The binder covers a patch of short helices and connecting loops on the UPF0297 protein JR334_04870, where aliphatic and aromatic side chains lie among polar and charged ones. It is an antibody Fv, and loops from both chains reach this surface. All structures and binding outcomes here are computed, and none is measured.

Target sequence: MPEEFESTMQFSSEELQEEKVREVIKQVFEALEEKGYSPANQLVGYLLSGDPAYITSYNNARTIISTLERDEIVKVLLNSYLRTKTASE

Starting design: VH: QVQLVQSGAEVKKPGASVKVSCKAFGYTFTDHNIHWVRQAPGQGLEWVGWIFPESGETRYAQKFQGRVTMTRDTSISTAYMELSRLRSDDTAVYYCARSDLAHGLAFDSWGQGTMVTVSS VL: DIQMTQSPSSVSASVGDRVTIACQASQYVAFFLNWYQQRPGKAPQLLIYAASNLYSGVPSRFSGSGSGTDFTLTINSLQPEDFATYYCQQDLFSPFTFGGGTKLEIK

Backbone model:
Amino acid sequence: MPEEFESTMQFSSEELQEEKVREVIKQVFEALEEKGYSPANQLVGYLLSGDPAYITSYNNARTIISTLERDEIVKVLLNSYLRTKTASE
Amino acid sequence: QVQLVQSGAEVKKPGASVKVSCKAFGYTFTDHNIHWVRQAPGQGLEWVGWIFPESGETRYAQKFQGRVTMTRDTSISTAYMELSRLRSDDTAVYYCARSDLAHGLAFDSWGQGTMVTVSS
Amino acid sequence: DIQMTQSPSSVSASVGDRVTIACQASQYVAFFLNWYQQRPGKAPQLLIYAASNLYSGVPSRFSGSGSGTDFTLTINSLQPEDFATYYCQQDLFSPFTFGGGTKLEIK
């Protein structure tokens, strides 16, 4: 039954996509950090402009972040910040 | 220790093309974008575009779209800028510059500049 | 394109003076603002990145401030080597435009 199936799933489709986005962001952040860059500033520049020049190619970070839409990334970040609403269970 | 060394001055006639080179030393050439910036005599700085040496990807200021081509040869750590259909108002010093992601997209190393003179 | 407006276009000052240079972006650029110094006949050199961060090797008498659209470069206690032209640049949205420059001259 659709309603029962949805209510008993451990990972909704939204949660699975959020985790995919989170893993990409983590990898990009770590690549920037490992190179000694300022990960938050570089990611802000990328998110605001869409210019890939902000993201290192180290560990394929420039390529893997381009697999996501920027609005998708922003939505996941907002949801993670406000997670206290969803994680209060 | 980072150094960008550019090709020598060029004198061209209107309608010709020019290709300026920029050889990189002291860092991993493929890790950083190379930007091109020009400065007409007695005037300010104008961004032309960037190339990412690893992939060859480019972005150009709209003003130069269709007349500029940026390329590179990673085997000799050299970037190139070619500007076609030259006009007298293309007379300028052309700089290459490296952006280092530790400093946003700020240009932390510059070539010495290449004077391009377009005159009939 | 984002227009970057510097003021003043030139300033005369003496060694030991404090000078401020303003830069205004035609639209919001957050902290994505750089300052360069260009001595006559030389390539520009980076002074300040991300509005307020001093580049390695730049003397502490240089400082930057501001965010959004309004930015300031301050030089405390001018030295003879500081007489040059100063440019701001936004690096958020291509084309990465420069201000018109401020020529700092000895009085």
């Amino acid at each position: 039954m659709p309603e029962e199936f949805e209510s008993t799933m451990q990972f909704s489709s939204e949660e699975l996509q959020e985790e995919k986005v989170r893993e990409v962001i983590k990898q990009v952040f770590e690549a920037l950090e490992e190179k000694g860059y300022s990960p938050a500033n570089q990611l802000v520049g990328y998110l605001l402009s869409g210019d890939p020049a902000y993201i290192t190619s180290y560990n394929n970070a420039r390529t893997i972040i381009s697999t996501l839409e920027r609005d998708e990334i922003v939505k996941v970040l907002l949801n993670s910040y406000l997670r206290t609403k969803t994680a209060s269970e | 220790q980072v150094q960008l060394v550019q090709s020598g001055a060029e004198v061209k006639k209107p309608g010709a093309s020019v290709k300026v080179s920029c050889k990189a030393f002291g860092y991993t050439f493929t890790d950083h974008n190379i930007h091109w910036v020009r400065q007409a005599p007695g005037q300010g700085l104008e961004w032309v575009g960037w190339i990412f040496p690893e992939s060859g990807e480019t972005r150009y200021a709209q003003k130069f779209q269709g007349r500029v081509t940026m390329t590179r040869d990673t085997s000799i750590s050299t970037a190139y800028m070619e500007l076609s259909r030259l006009r007298s108002d293309d007379t300028a010093v052309y700089y290459c510059a490296r952006s280092d992601l530790a400093h946003g997209l700020a240009f932390d190393s510059w070539g010495q500049g290449t004077m391009v003179t377009v005159s009939s | 394109d984002i227009q970057m407006t510097q003021s003043p276009s030139s300033v005369s000052a003496s060694v030991g003076d404090r000078v401020t240079i303003a830069c205004q972006a035609s639209q919001y650029v957050a902290f994505f603002l750089n300052w360069y110094q260009q001595r006559p006949g030389k390539a520009p050199q980076l002074l300040i990145y991300a509005a307020s961060n001093l580049y390695s090797g730049v003397p502490s008498r240089f400082s930057g401030s501001g965010s959004g659209t309004d930015f300031t470069l301050t030089i405390n206690s001018l030295q003879p080597e500081d007489f040059a032209t100063y440019y701001c640049q936004q690096d958020l949205f291509s084309p990465f435009t420069f201000g018109g420059g401020t020529k700092l001259e000895i009085k």

Binder residues carry H: for the heavy chain or L: for the light chain, and residues without a prefix belong to the target. Numbering is sequential along each chain, not an antibody scheme. Each variant is built on and compared with the template, the best design so far.

## Variant 1: L:Leu92Trp

The L:Leu92Trp variant is set against the template, and its predicted binding is far inferior. In CDR-L3, L:Leu92 rests against Leu48 on a target helix. With tryptophan there is no reliable model of the complex, so the new contacts are unknown. The indole may be too bulky for the space, and leucine stays.

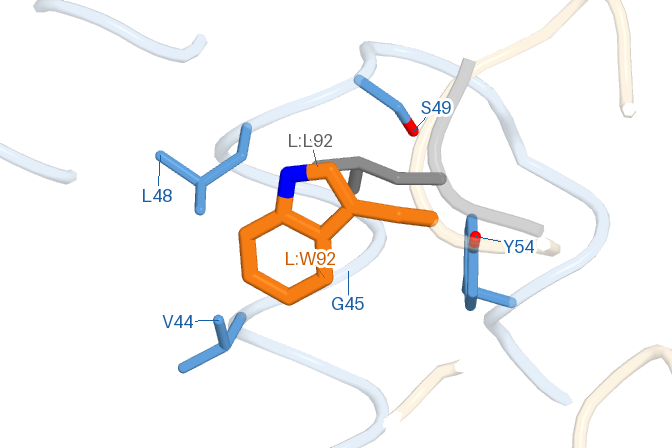
L:Leu92Trp beside Val44, Gly45, Leu48, Ser49 and Tyr54, with the old side chain gray, the new one orange and target residues blue. Each close-up shows one of several predicted models, with close polar atoms joined by dashes; the discussion ignores those that don't recur across predictions.

## Variant 2: L:Asp91Glu

According to the prediction, L:Asp91Glu binds about as well as the template. This CDR-L3 residue hydrogen-bonds to Tyr54 through its backbone in both designs, which may explain why a longer acid matters little. H:Asn33 loses its packing against Ala53 at no evident cost. The template is unchanged.

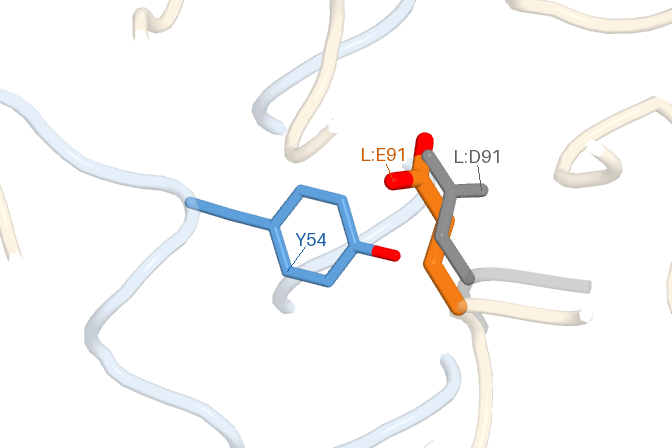
L:Asp91Glu next to Tyr54.

## Variant 3: H:Leu105Tyr + L:Phe96Ile

The predicted effect of H:Leu105Tyr + L:Phe96Ile on binding is entered as strongly unfavorable. H:Leu105 in CDR-H3 lies against Ala53 and Tyr54, while L:Phe96 in CDR-L3 only grazes Asp51. The variant cannot be placed on the target with confidence. Tyrosine may crowd the leucine site, but either substitution could be responsible, and both are dropped.

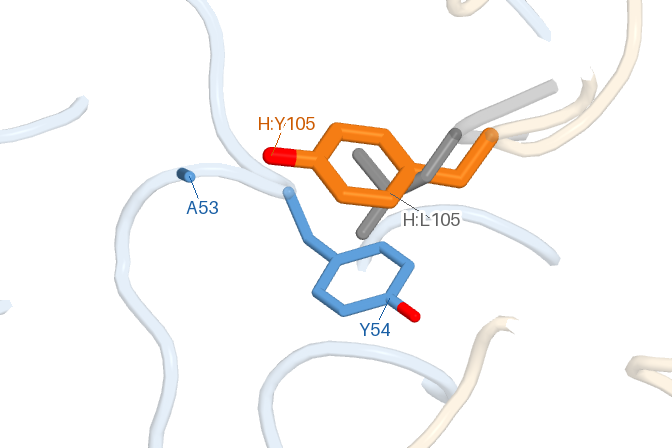
H:Leu105Tyr with Ala53 and Tyr54.

## Variant 4: L:Phe32Val

With L:Phe32Val, the upshot is weaker predicted binding. The CDR-L1 phenylalanine covers Val44, Gly45 and Tyr54, whereas the valine variant has no dependable bound arrangement. Glycine leaves a flat spot on a helix that a ring can lie across, and valine is probably too short to do the same. Phenylalanine is retained.

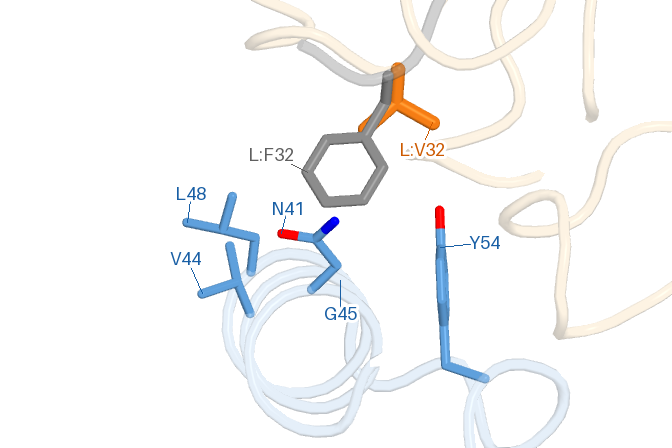
L:Phe32Val among Asn41, Val44, Gly45, Leu48 and Tyr54.

## Variant 5: L:Ser94Arg

Set against the template, L:Ser94Arg shows superior computed binding. Serine at this CDR-L3 position hardly reaches Asp51, on a target loop. Arginine packs against that aspartate and forms a salt bridge with it, so its length and positive charge likely account for the gain. This variant becomes the template.

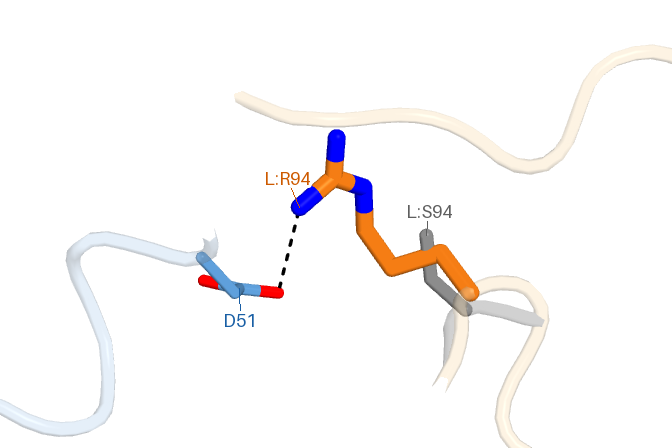
L:Ser94Arg beside Asp51.

## Variant 6: L:Leu92Phe

The prediction has L:Leu92Phe binding far worse than the template. Leucine meets Leu48, but phenylalanine leaves the binder's placement uncertain. Both aromatic replacements now fare badly, suggesting that this spot needs the size and branched shape of leucine as well as its hydrophobicity. Leucine stays.

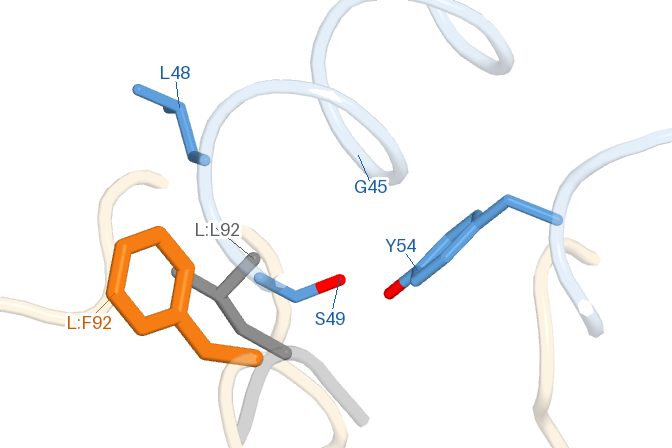
L:Leu92Phe near Gly45, Leu48, Ser49 and Tyr54.

## Variant 7: L:Phe96Val

For L:Phe96Val, the modelled effect on binding is unfavorable. The phenylalanine only brushes Asp51, and valine makes no consistent target contact. Nearby, L:Phe93 loses its packing against Ser49, so the ring of L:Phe96 may help hold CDR-L3 in shape. The substitution is not kept.

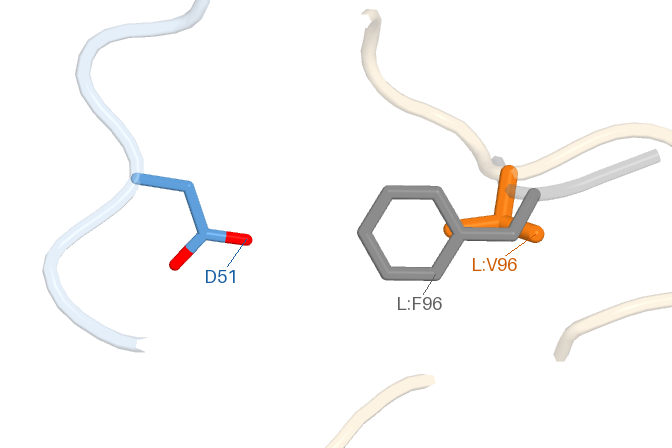
L:Phe96Val with Asp51.

## Variant 8: H:Phe52Trp

H:Phe52Trp comes out with weaker predicted binding. In CDR-H2, phenylalanine lies against Ser57 and Arg62. Tryptophan keeps both and adds Thr56, while salt bridges appear from H:Asp31 to Lys35 and from H:Glu57 to Arg62, and H:Glu54 hydrogen-bonds to Ser57. However, H:Asn33 loses its hydrogen bond to Arg62 and H:Leu101 leaves Ile55. The larger ring may shift its neighbors at a net cost, and the template stands.

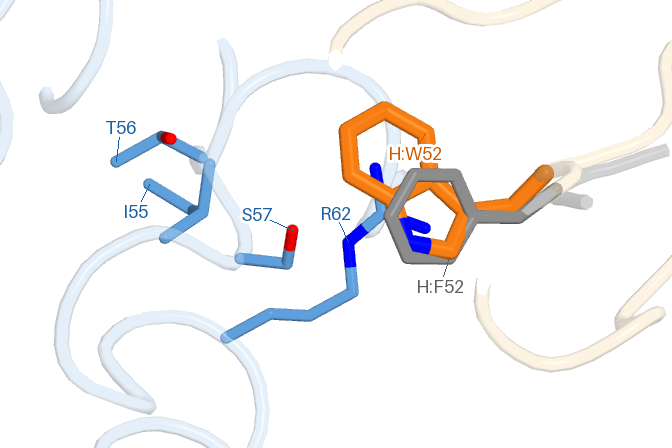
H:Phe52Trp alongside Ile55, Thr56, Ser57 and Arg62.

## Variant 9: H:Leu105Lys

Compared with the template, H:Leu105Lys is inferior in predicted binding. Lysine preserves leucine's packing against Ala53 and Tyr54 and adds a salt bridge to Asp51, and the H:Gly104 backbone gains a hydrogen bond to Gln42. These contacts do not explain the decline. Possibly, removing water from a charge in this nonpolar site costs more than the bridge returns. Leucine is retained.

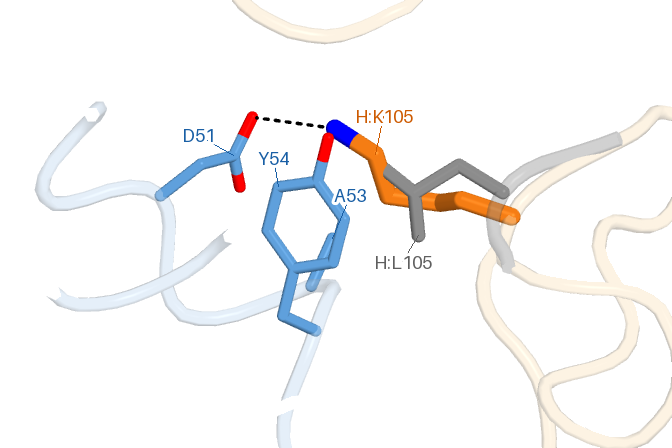
H:Leu105Lys near Asp51, Ala53 and Tyr54.

## Variant 10: H:Ala102Gly + H:Leu105Gly

The computed effect of H:Ala102Gly + H:Leu105Gly on binding is listed as strongly unfavorable. The packing of H:Ala102 against Tyr37 dwindles to a faint touch, and H:Gly105 loses leucine's hold on Ala53 and Tyr54. The glycines remove nonpolar surface and probably loosen CDR-H3, though their shares cannot be separated. Neither is kept.

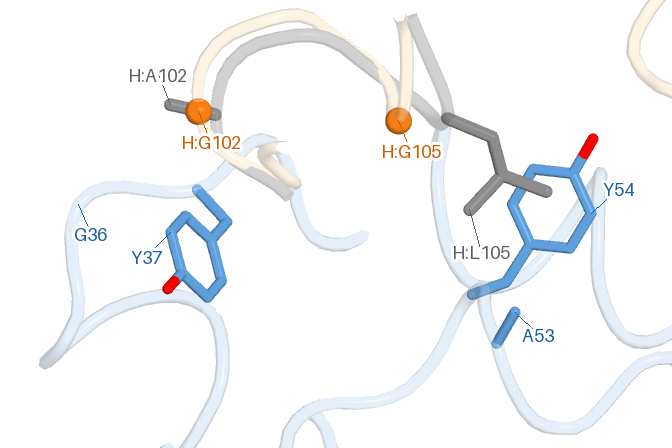
H:Ala102Gly + H:Leu105Gly with Gly36, Tyr37, Ala53 and Tyr54.

## Variant 11: H:Phe52Asn + H:Leu105Gly

For H:Phe52Asn + H:Leu105Gly, the upshot is much weaker predicted binding. The pair removes the ring against Ser57 and Arg62 and the leucine against Ala53 and Tyr54, and no trustworthy complex emerges. H:Leu105Gly is shared with the previous variant, which casts suspicion on it without isolating it. The template stands.

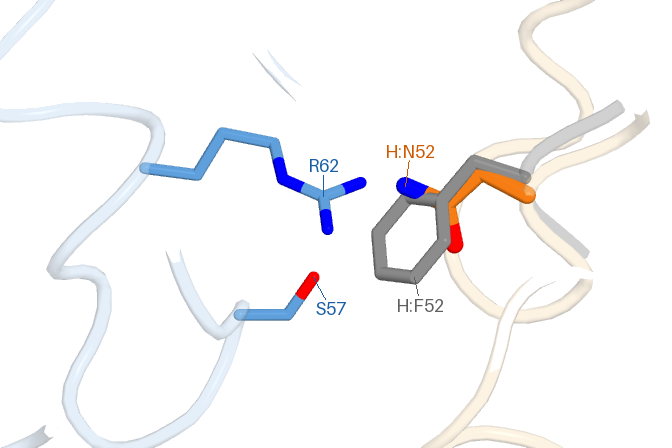
H:Phe52Asn beside Ser57 and Arg62.

## Variant 12: L:Phe31Gln + L:Asp91Arg

Set against the template, L:Phe31Gln + L:Asp91Arg is far inferior in modelled binding. L:Phe31 in CDR-L1 covers Asn41 and Val44, whereas glutamine finds no lasting contact. L:Arg91 keeps the backbone bond to Tyr54 and adds a salt bridge to Asp51, but H:Trp50 loses its hydrogen bond to Asp51 and its packing against Asp51 and Ala53. The missing ring, competition for the aspartate, or both may be responsible. The pair is dropped.

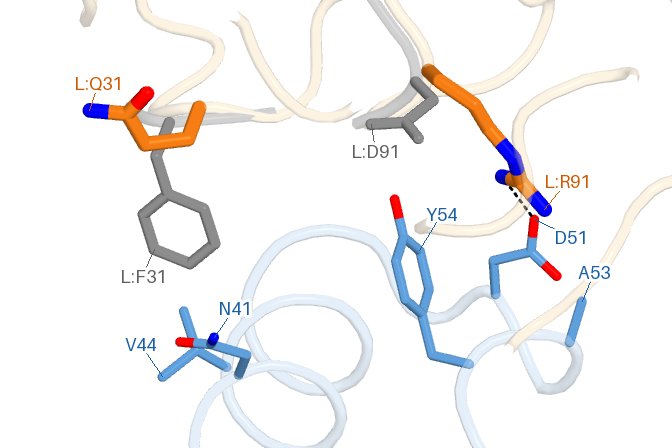
L:Phe31Gln + L:Asp91Arg among Asn41, Val44, Asp51, Ala53 and Tyr54.

## Variant 13: H:Gly104Ala

According to the prediction, H:Gly104Ala binds much like the template. Glycine at this CDR-H3 position only skims Gln42, while alanine hydrogen-bonds to it through the backbone. That bond alone seems to add little, and the substitution is not carried forward.

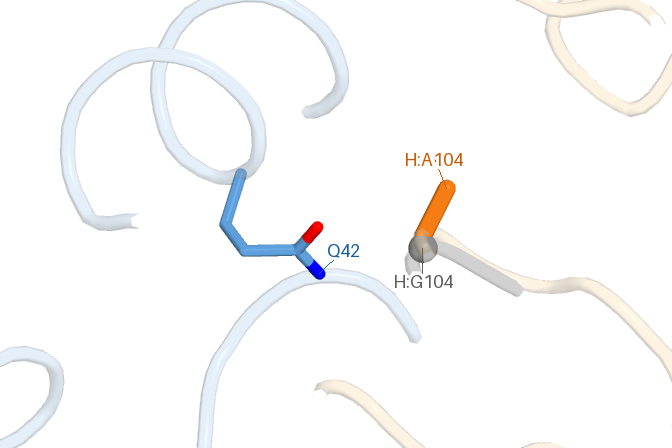
H:Gly104Ala next to Gln42.

## Variant 14: H:Asn33Ser + L:Arg94Thr

The predicted effect of H:Asn33Ser + L:Arg94Thr on binding is entered as unfavorable. H:Asn33 in CDR-H1 packs against Ala53 and hydrogen-bonds to Arg62, but serine scarcely reaches either. Threonine gives up arginine's packing and salt bridge at Asp51. New bridges from H:Asp31 to Lys35 and from H:Arg59 to Asp51 apparently do not compensate. Either shortening could contribute, and neither is kept.

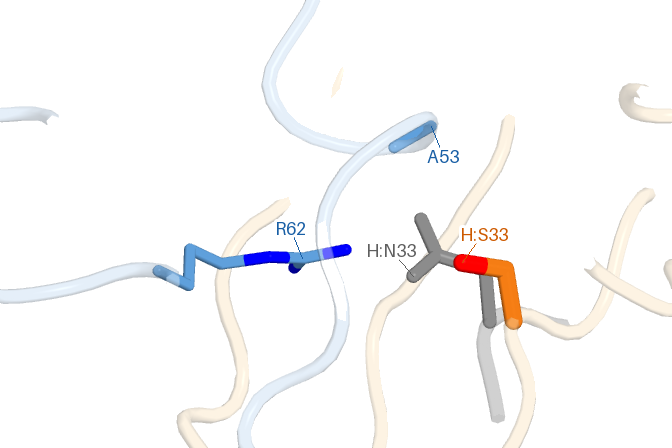
H:Asn33Ser with Ala53 and Arg62.

## Variant 15: H:Gly104Thr

H:Gly104Thr comes out with stronger predicted binding. Glycine's glancing contact with Gln42 becomes a backbone hydrogen bond, as it does with alanine, so the advantage probably lies elsewhere. H:Asp31 now pairs with Lys35, H:His32 settles against Tyr37, and H:Leu101 makes a backbone-to-backbone hydrogen bond with Ser38 while leaving Ile55. The beta-branched threonine may restrict CDR-H3 to a shape that suits this target loop. This variant becomes the template.

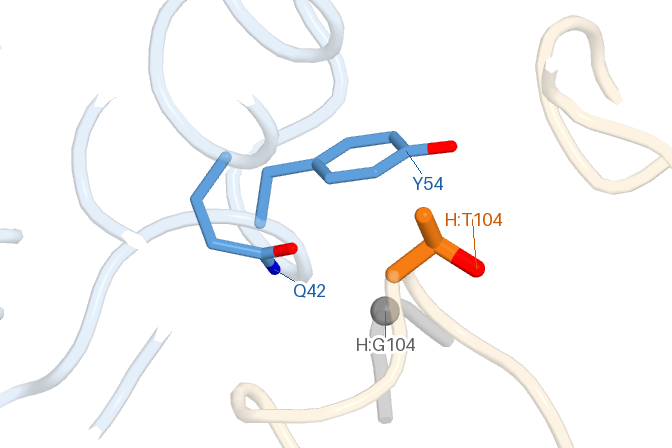
H:Gly104Thr near Gln42 and Tyr54.

## Variant 16: H:Leu105Lys

Against the updated template, H:Leu105Lys has far inferior predicted binding. Lysine again keeps the packing at Ala53 and Tyr54 and bridges to Asp51. This time H:His32 leaves Tyr37, and both H:Leu101 and H:Ala102 lose their backbone bonds to Ser38. Disturbing the fit along that loop may explain why the penalty is larger than before. Leucine stays.

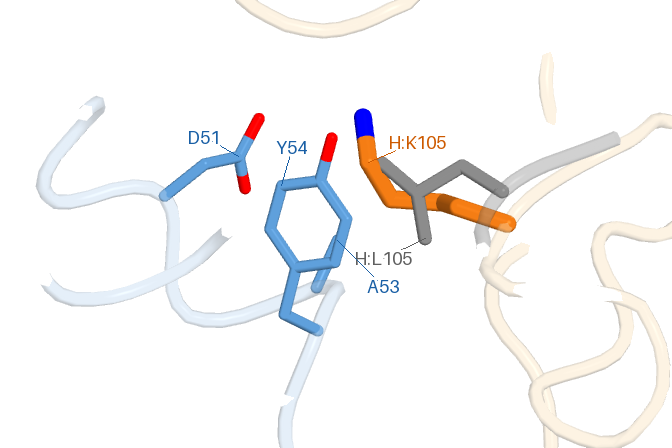
H:Leu105Lys beside Asp51, Ala53 and Tyr54.

## Variant 17: H:Phe52Leu + H:Asp100Asn

The prediction has H:Phe52Leu + H:Asp100Asn binding better than the template. Leucine keeps the contact with Arg62 and trades Ser57 for Pro52 and Ala53, nonpolar partners suited to an aliphatic side chain. H:Glu54 now meets Ser57, H:Asn33 exchanges its former contacts for a hydrogen bond to the Ala53 backbone, and the H:Leu101 backbone switches from Ser38 to Gln42. In CDR-H3, H:Asn100 grazes Tyr37 just as aspartate does, but losing a charge could still matter, so neither substitution can take sole credit. Both enter the template.

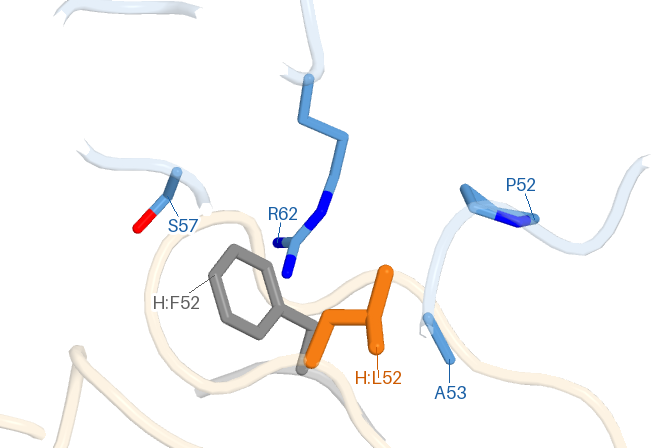
H:Phe52Leu among Pro52, Ala53, Ser57 and Arg62.

## Variant 18: H:Trp50Lys

For H:Trp50Lys, the computed effect on binding is strongly unfavorable. The CDR-H2 tryptophan hydrogen-bonds to Asp51 and spreads across Asp51, Pro52 and Ala53. Lysine offers only a salt bridge to Asp51. H:Leu52 also loses Pro52, L:Arg94 stops packing against Asp51, and H:Ala102 loses its bond to Ser38. A flexible cation apparently cannot replace the broad indole, and tryptophan stays.

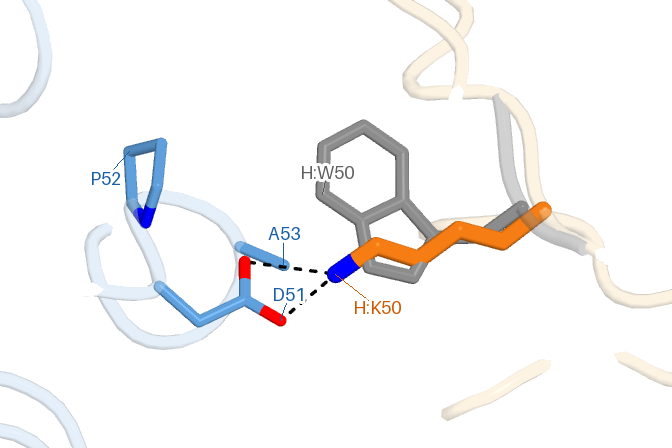
H:Trp50Lys with Asp51, Pro52 and Ala53.

## The resulting design

The best design is variant 17, which carries H:Phe52Leu + H:Asp100Asn + H:Gly104Thr + L:Ser94Arg relative to the start. It is predicted to bind far better than the starting design, and its interface is modelled with confidence.

Final design: VH: QVQLVQSGAEVKKPGASVKVSCKAFGYTFTDHNIHWVRQAPGQGLEWVGWILPESGETRYAQKFQGRVTMTRDTSISTAYMELSRLRSDDTAVYYCARSNLAHTLAFDSWGQGTMVTVSS VL: DIQMTQSPSSVSASVGDRVTIACQASQYVAFFLNWYQQRPGKAPQLLIYAASNLYSGVPSRFSGSGSGTDFTLTINSLQPEDFATYYCQQDLFRPFTFGGGTKLEIK

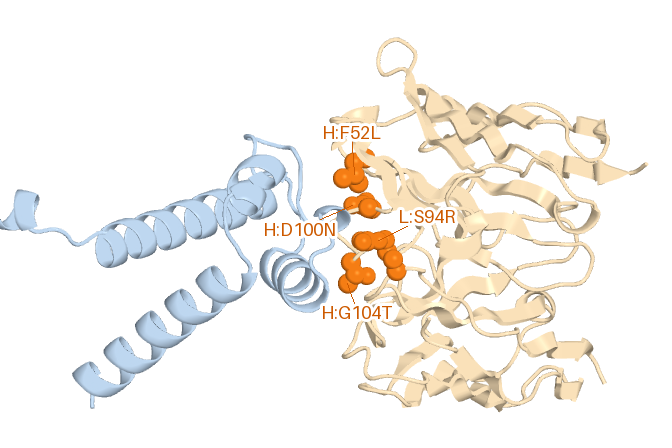
The whole final complex, with the target pale blue, the binder pale orange and side chains that differ from the start as orange spheres.

## What this target wants

The predictions favor a closely fitted nonpolar core. Target residues Pro52, Ala53 and Tyr54 are covered by the indole of H:Trp50 and the aliphatic H:Leu52 and H:Leu105. The helix from Asn41 to Ser49 takes the rings of L:Phe31, L:Phe32 and L:Phe93, with L:Leu92 against Leu48. L:Phe96 appears worth keeping as support despite its slight direct contact.

Around that core, the models favor a long cation, L:Arg94, to reach Asp51. They also favor H:Thr104 over glycine, where alanine gives no gain, with the heavy chain engaging Lys35, Tyr37, Ser38 and Gln42. H:Leu52 and H:Asn100 are supported only as a pair, and L:Asp91, which bonds through its backbone, tolerates glutamate.

The predictions disfavor aromatics in place of L:Leu92, tryptophan at H:52, valine in place of L:Phe32 or L:Phe96, and every tested variant that replaces H:Leu105. They also disfavor reaching Asp51 from within the core: variants with lysine at H:50 or H:105, or with arginine at L:91 alongside L:Phe31Gln, all form the salt bridge and all lose predicted binding. A new charge pair appears to help when it comes from a lightly engaged position and leaves the nonpolar side chains in place.